An isoleucine just after a glycine, on a helix of the target, is the landmark of this site, and the starting nanobody gathers aromatic side chains around it. The target is a MoaD/ThiS family protein from a Candidatus Bathyarchaeota archaeon, and the binder is a 119-residue VHH. All structures and binding outcomes here are computed predictions, not measurements.

Target sequence: MNAFLSEGVSLRVRVRFFGILREFVGSKEVDLKLNLSDPITVRDVINALQGALGKNVSEKLVSLWNEYSSLLILVNGINIRFSKGLDTLVNDGDEISIFPPGGGG

Starting nanobody: QVQLVESGGGLVQAGGSLRLSCAASGYTSSIYFMGWYRQAPGKERELVAGIFTGSGIEYYADSVKGRFTISRDNAKNTVYLQMNSLKPEDTAVYYCAARVDGEGEYTYWGQGTQVTVSS

In silico complex, binder last:
Amino acid sequence: MNAFLSEGVSLRVRVRFFGILREFVGSKEVDLKLNLSDPITVRDVINALQGALGKNVSEKLVSLWNEYSSLLILVNGINIRFSKGLDTLVNDGDEISIFPPGGGG
Amino acid sequence: QVQLVESGGGLVQAGGSLRLSCAASGYTSSIYFMGWYRQAPGKERELVAGIFTGSGIEYYADSVKGRFTISRDNAKNTVYLQMNSLKPEDTAVYYCAARVDGEGEYTYWGQGTQVTVSS
């Protein structure tokens, strides 16, 4: 019965930022509540962050995220490169960690 | 291990311009982000502008966007902050900062350079 009543799910995700990204965001973390069609991916979470973070900050972060080889993104400690990248599924209660690009060396 | 030397501060009338320079020396290859912070009396230090050394992506605080421009020398050891259309609220000590990767986040700071904008 209930599976037929909802196209979306209420999903809570904690997104944590490290390094200089904390200053871009103005916080070390953001808690999101998403009501989107299942399945929900890292891409969906990143898109929701753009709405939560404000335009100017989001533009710079989106540029970094669109070139995600410059960022390290973990879902519950696991690098999404070892899963499906931005198409990696996100479950209720998951924690996503985002680290800045490494040094220029 | 990293030394930062700022220059270019001073006294300027509102509406004027200044250009800050920051030269980095030492173990600069691990620097992933260089930027400018400012601190006015009684206020917390805030990030004003910065640049990722690998990608070249620039960051600006909302309060300075459109007025300040960060750039980096082709040799990549010096960053500049071009400050145009200066306002009295831009008055602060400006600090160059370099963030290095590695075990634990670490930031190197310059000594600071005073910018005073008079009305």

Numbering runs sequentially along each chain, with no antibody scheme. The isoleucine is target I20, contacted by binder Y32, F33, F52 and R99. Nearby, target E23 offers a charge and target F24 an aromatic surface. Every change is in the binder, and each variant is compared with the parent sequence, meaning the best design up to that point.

The Y32I variant, modelled in complex with the target, is seemingly a weaker binder. In the parent, this CDR1 tyrosine donates a hydrogen bond to the backbone of target I20 and rests against target I20 and P100. Isoleucine is hydrophobic but has neither the ring nor the hydroxyl, which may be the problem. The variant has no reliably predicted pose, so its own contacts are unknown.

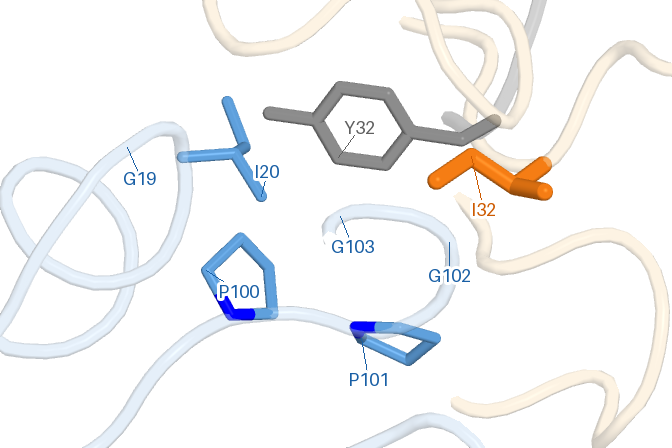
Y32I, with the old side chain in gray, the new one in orange, and target residues including I20, P100 and P101 in blue. These views use one predicted model apiece and draw its polar contacts as dashes; the text counts only contacts that most of the models share.

In the E105F variant, the predicted bond with the target is weaker than in the parent sequence. Binder E105, in CDR3, lies against target G19. A glycine exposes mostly backbone, which plausibly suits a flexible polar neighbour better than a bulky ring, although the phenylalanine version cannot be placed with confidence.

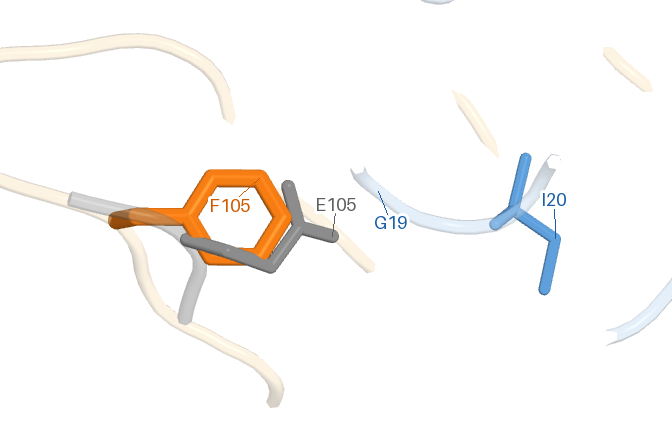
E105F overlaid on the parent's pose, beside target G19 and I20.

For the R99G variant, the computed strength of binding shrinks. This CDR3 arginine leans on target I20 and forms a salt bridge with target E23. Glycine can do neither and may also loosen the loop. With no dependable pose, this variant alone cannot tell you which loss matters.

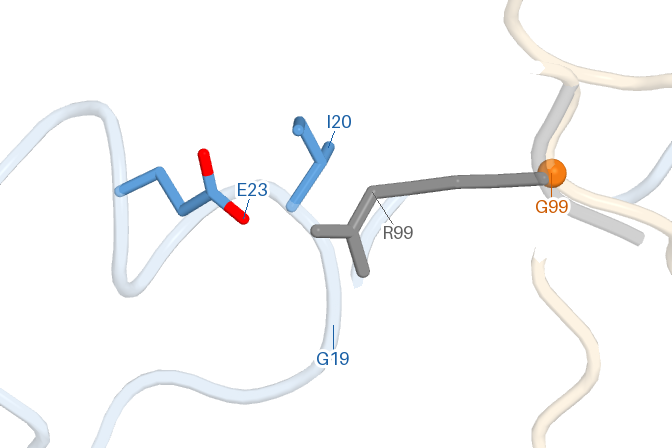
R99G overlaid on the parent's pose, with target G19, I20 and E23.

Y32L is predicted to render the binder far less sticky toward the target. Leucine branches further from the backbone than isoleucine, yet it also yields no trustworthy pose. The inference is that an aliphatic side chain of either shape cannot replace what tyrosine offers target I20 and P100.

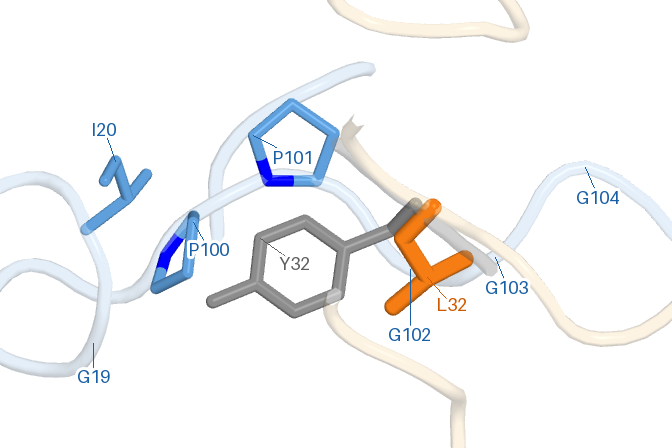
Y32L overlaid on the parent's pose, near target I20 and the stretch from P100 to G104.

With Y59F in place, the modelled target is engaged about as well as by the parent sequence. Either ring at this CDR2 position sits against target F24, suggesting that the hydroxyl adds little here. The pose does move: binder Y32 gives up target I20 and P100 for a hydrogen bond to the backbone of target P101, while binder F52 and the backbone of binder G54 reach target Y68. The trade appears even, and the change is not kept.

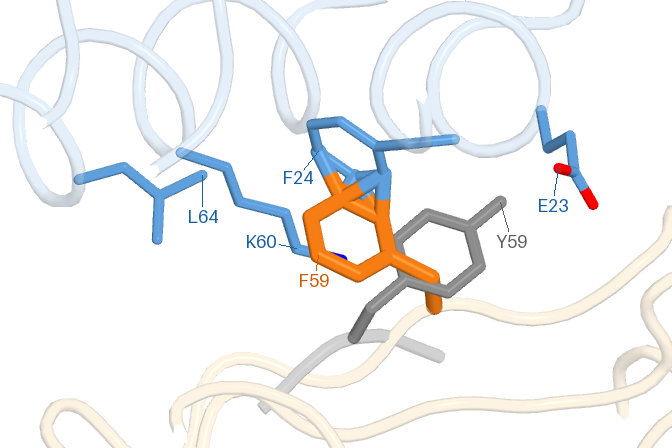
Y59F with target E23, F24, K60 and L64.

With Y32K applied, binding to the target is expected to be greatly reduced. Lysine brings a flexible, charged side chain to where the ring covers the nonpolar target I20 and P100, and no convincing complex emerges. Together with the isoleucine and leucine results, this points to a need for tyrosine's ring, its hydroxyl or both.

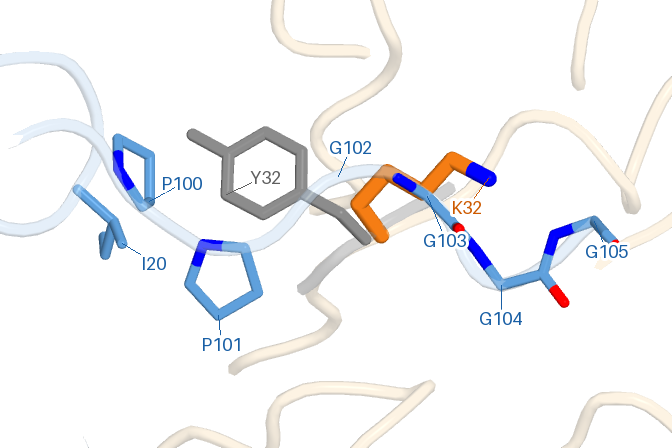
Y32K overlaid on the parent's pose, near target I20 and the stretch from P100 to G105.

The variant combining R99L and D101E, modelled with the target, is seemingly a much stronger binder. In CDR3, L99 keeps the contact with target I20 but drops the salt bridge to target E23, so that bridge looks dispensable here. Since glycine does poorly at 99, covering target I20 may be the real job of this position. Binder E101, longer than aspartate, touches target P101 instead of target G102.

The pose also shifts. Binder L47 meets target E23, binder I57 meets target F24, and the backbone of binder G54 hydrogen bonds to target Y68. Meanwhile, binder Y32 leaves target I20 and binder F33 leaves target F24. Neither change can be credited alone, and both go into the parent sequence.

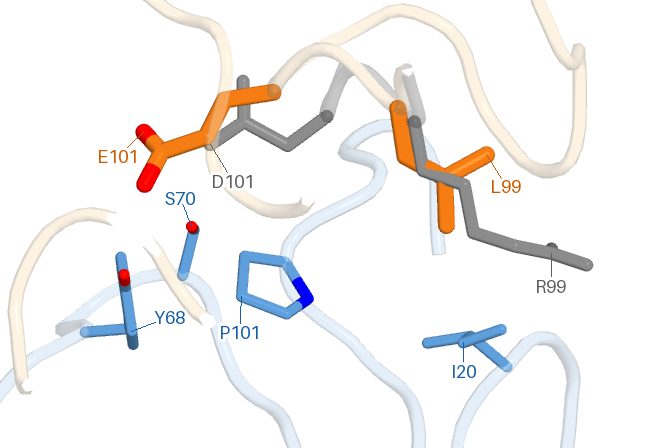
R99L and D101E, with the old binder overlaid on the new pose, near target I20, Y68, S70 and P101.

In the S55N variant, the predicted bond with the target is stronger than in the parent sequence. Serine at this CDR2 position only grazes target L64, E67 and Y68. Asparagine hydrogen bonds to both the side chain and the backbone of target S63 and rests against target E67. Its longer reach and amide group probably suit this polar part of the helix. N55 is carried forward.

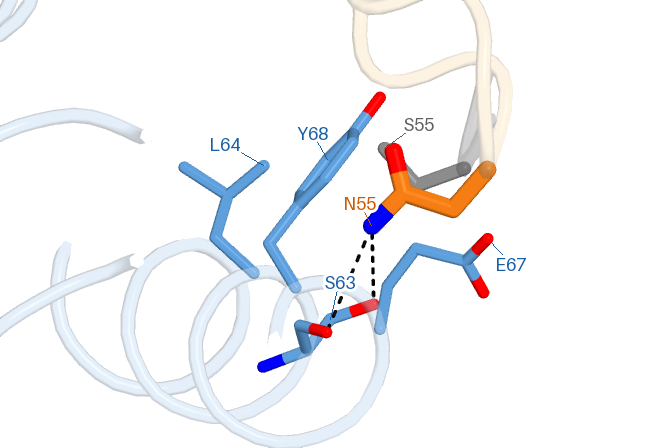
S55N with target S63, L64, E67 and Y68.

For the F52W variant, the computed strength of binding grows. Binder F52, in CDR2, already sits among target I20, F24 and L64. Tryptophan keeps those partners and extends to target L21, Y68 and P101, so the larger ring system likely fills this hydrophobic hollow more completely. Elsewhere, binder Y37 gains a hydrogen bond to target E23, and binder N55 loses the one to the backbone of target S63. W52 joins the parent sequence.

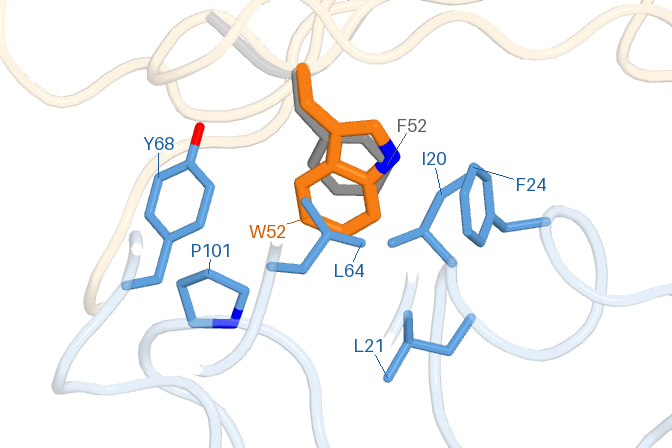
F52W among target I20, L21, F24, L64, Y68 and P101.

E58M makes the binder far less sticky toward the target in the prediction, and leaves its pose uncertain. Binder E58, in CDR2, hydrogen bonds to target K60 through its backbone, which methionine could in principle do too. The contacts do not explain this result.

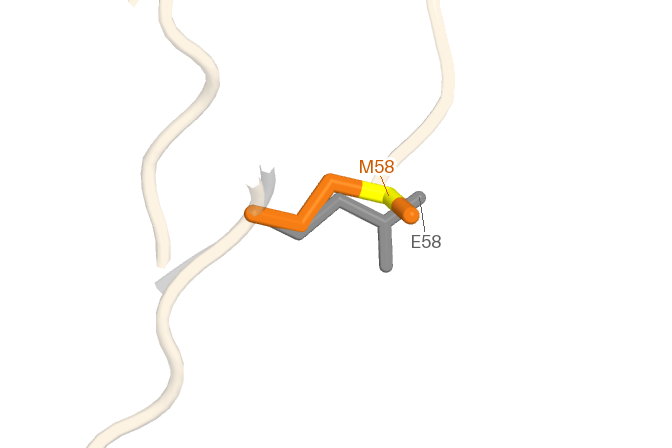
E58M overlaid on the parent's pose, with no target residue near enough to be drawn.

With G54A and N55G in place, the target is predicted to be engaged worse than by the parent sequence. In CDR2, A54 retains the backbone hydrogen bond to target Y68 and adds packing against it. Binder G55, however, loses the hydrogen bond to target S63 and only brushes target E67. New contacts from binder T53, I57 and G104, to target Y68, S63 and G102 respectively, evidently do not compensate. Losing the amide would fit the S55N result, but the alanine may contribute as well.

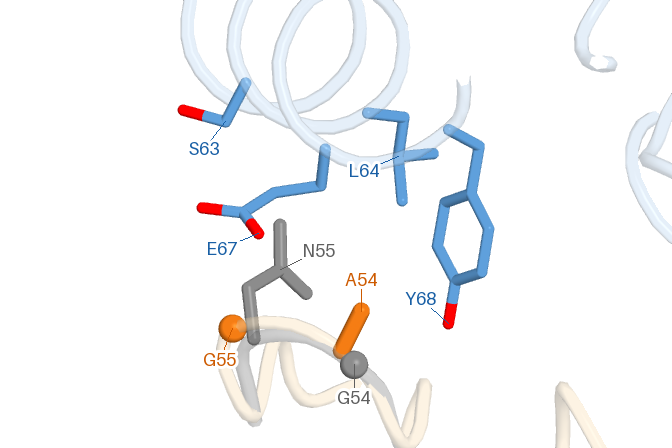
G54A and N55G with target S63, L64, E67 and Y68.

With W52M and E101W applied, modelled binding is sharply reduced. Methionine still reaches target I20 and P101 but no longer target L21, F24, L64 or Y68. Binder E101, which in the current parent hydrogen bonds to target S70 and touches target P101, becomes a tryptophan lying on target G102. The pose moves, and binder Y32 slips from target Y68 and P101 back to target I20. An underfilled hollow and a lost polar contact are both plausible causes.

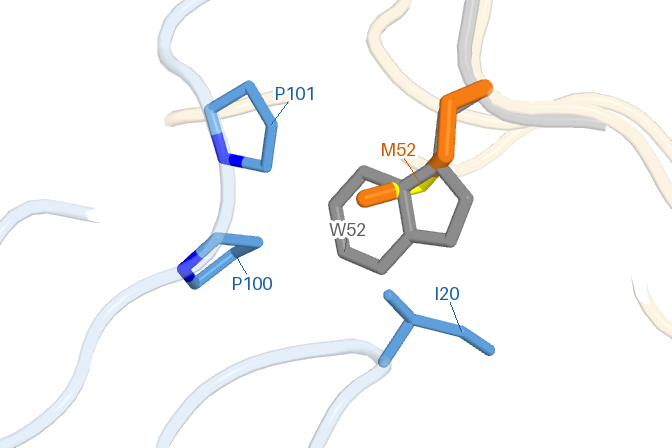
W52M, with the old binder overlaid on the new pose, near target I20, P100 and P101.

The variant carrying Y32V and N55H is, as modelled, seemingly a much weaker binder. In the parent, binder Y32 nestles against target Y68, P100 and P101 and makes a backbone hydrogen bond to that Y68, while binder N55 engages target S63 and E67. Valine is probably too short to span the tyrosine's patch, and histidine may not reproduce the amide's geometry. No reliable pose results, and the effects cannot be separated.

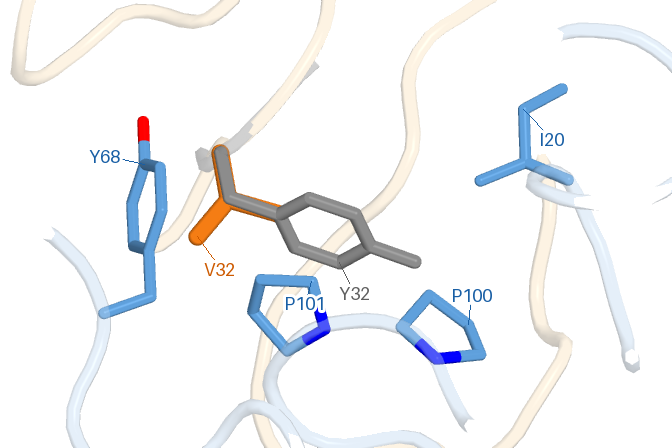
Y32V with target I20, Y68, P100 and P101.

In the variant with I57N and G102E, the predicted bond with the target is far weaker than in the parent sequence. Binder I57, in CDR2, contacts target F24, K60 and L64, a largely nonpolar surface where an amide is likely unwelcome. Binder G102, in CDR3, hardly meets the target's own G102, but replacing it adds charge and restricts the loop's backbone. Either change could be responsible, and the complex is too uncertain to inspect.

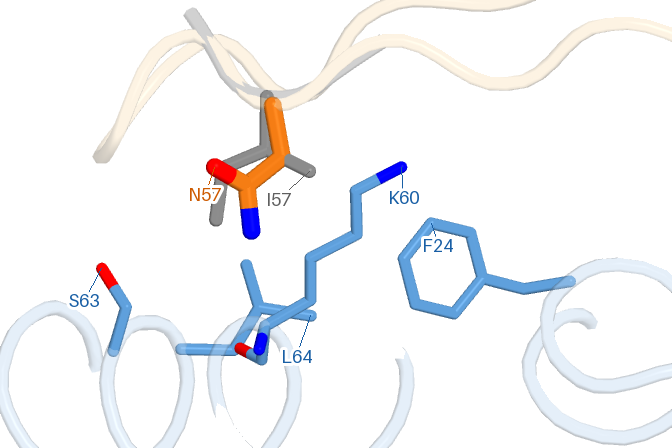
I57N overlaid on the parent's pose, with target F24, K60, S63 and L64.

For the variant pairing T53S with Y59F, the computed strength of binding shrinks greatly. Both are conservative CDR2 changes, yet no credible pose remains. In the parent, binder T53 hydrogen bonds to target Y68 through its backbone, and binder Y59 lies on target F24. The neutral result for Y59F alone casts suspicion on T53S, perhaps through loop shape, but that result comes from a different parent. The contacts offer no clear explanation.

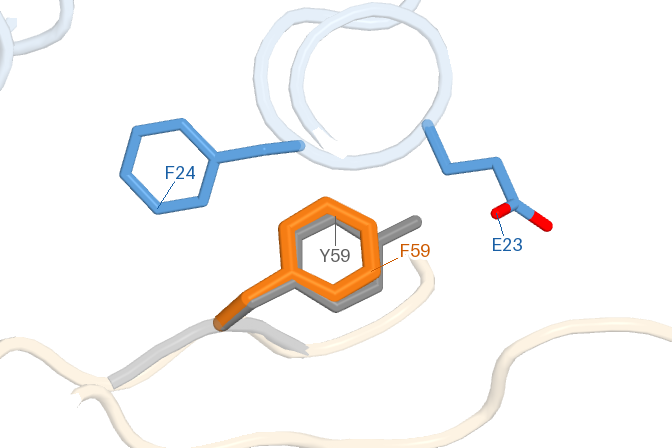
Y59F overlaid on the parent's pose, beside target E23 and F24.

Together, W52E and E101W are predicted to leave the binder far less sticky toward the target. The first swaps a large ring for a carboxylate facing target I20, L21, F24 and L64, where burying a charge should be costly. The second removes the acid that hydrogen bonds to target S70. The pose is unresolved, and since both replacements of W52 come with E101W, neither position can take all the blame.

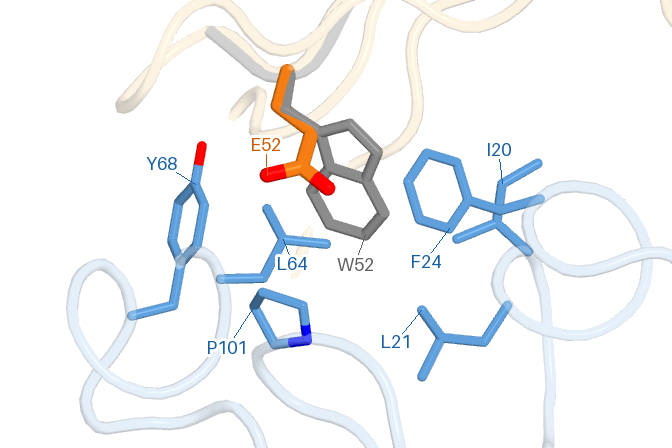
W52E overlaid on the parent's pose, among target I20, L21, F24, L64, Y68 and P101.

With E101D in place, the modelled target is engaged about as well as by the parent sequence. Aspartate keeps the hydrogen bond to target S70 and the contact with target P101, and adds a hydrogen bond to the backbone of target G102. Binder Y37 and E105 lose their packing against target E23 and G19 respectively. Either acid seems to serve, which hints that R99L matters more in the earlier pair, though the background now differs. The parent keeps E101.

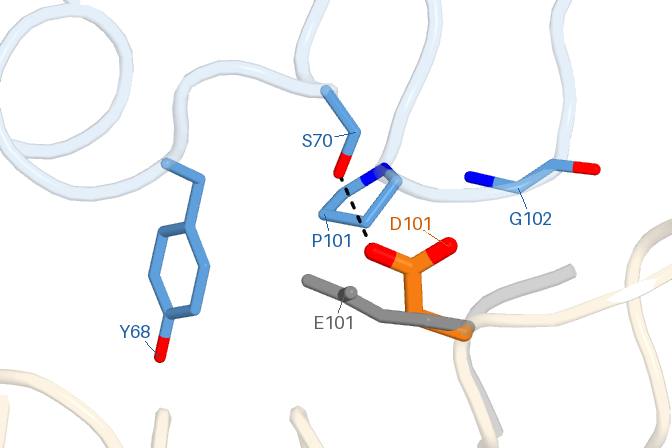
E101D with target Y68, S70, P101 and G102.

The best design overall carries F52W, S55N, R99L and D101E. It is predicted to bind far better than the starting nanobody, with a confidently modelled interface.

Final sequence: QVQLVESGGGLVQAGGSLRLSCAASGYTSSIYFMGWYRQAPGKERELVAGIWTGNGIEYYADSVKGRFTISRDNAKNTVYLQMNSLKPEDTAVYYCAALVEGEGEYTYWGQGTQVTVSS

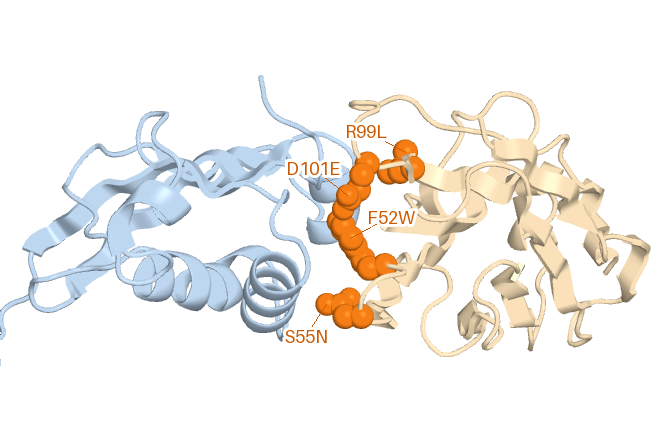
The whole final complex, with the target in pale blue, the binder in pale orange, and the side chains changed by F52W, S55N, R99L and D101E as orange spheres.

For this target, the predictions favor thorough hydrophobic coverage of its I20, L21, F24 and L64. On the binder, that means a large aromatic at 52, with tryptophan ahead of phenylalanine, supported by F33, I57, a ring at 59 and leucine at 99. Tyrosine at binder 32 continues the coverage over target Y68, P100 and P101.

Around that core, they favor polar groups with suitable reach: asparagine at binder 55 for target S63, either acid at binder 101 for target S70, binder E105 beside target G19, and framework Y37 beside target E23. The binder's backbone also takes part, bonding to target Y68 from positions 32, 53 and 54 and to target K60 from 58, so even modest changes there deserve caution.

The predictions argue against aliphatic residues or lysine at binder 32, glycine at 99, methionine at 58 and phenylalanine at 105. On the less direct evidence of paired changes, they also disfavor a smaller or charged residue at 52, loss of the amide at 55, a polar residue at 57 and tryptophan at 101.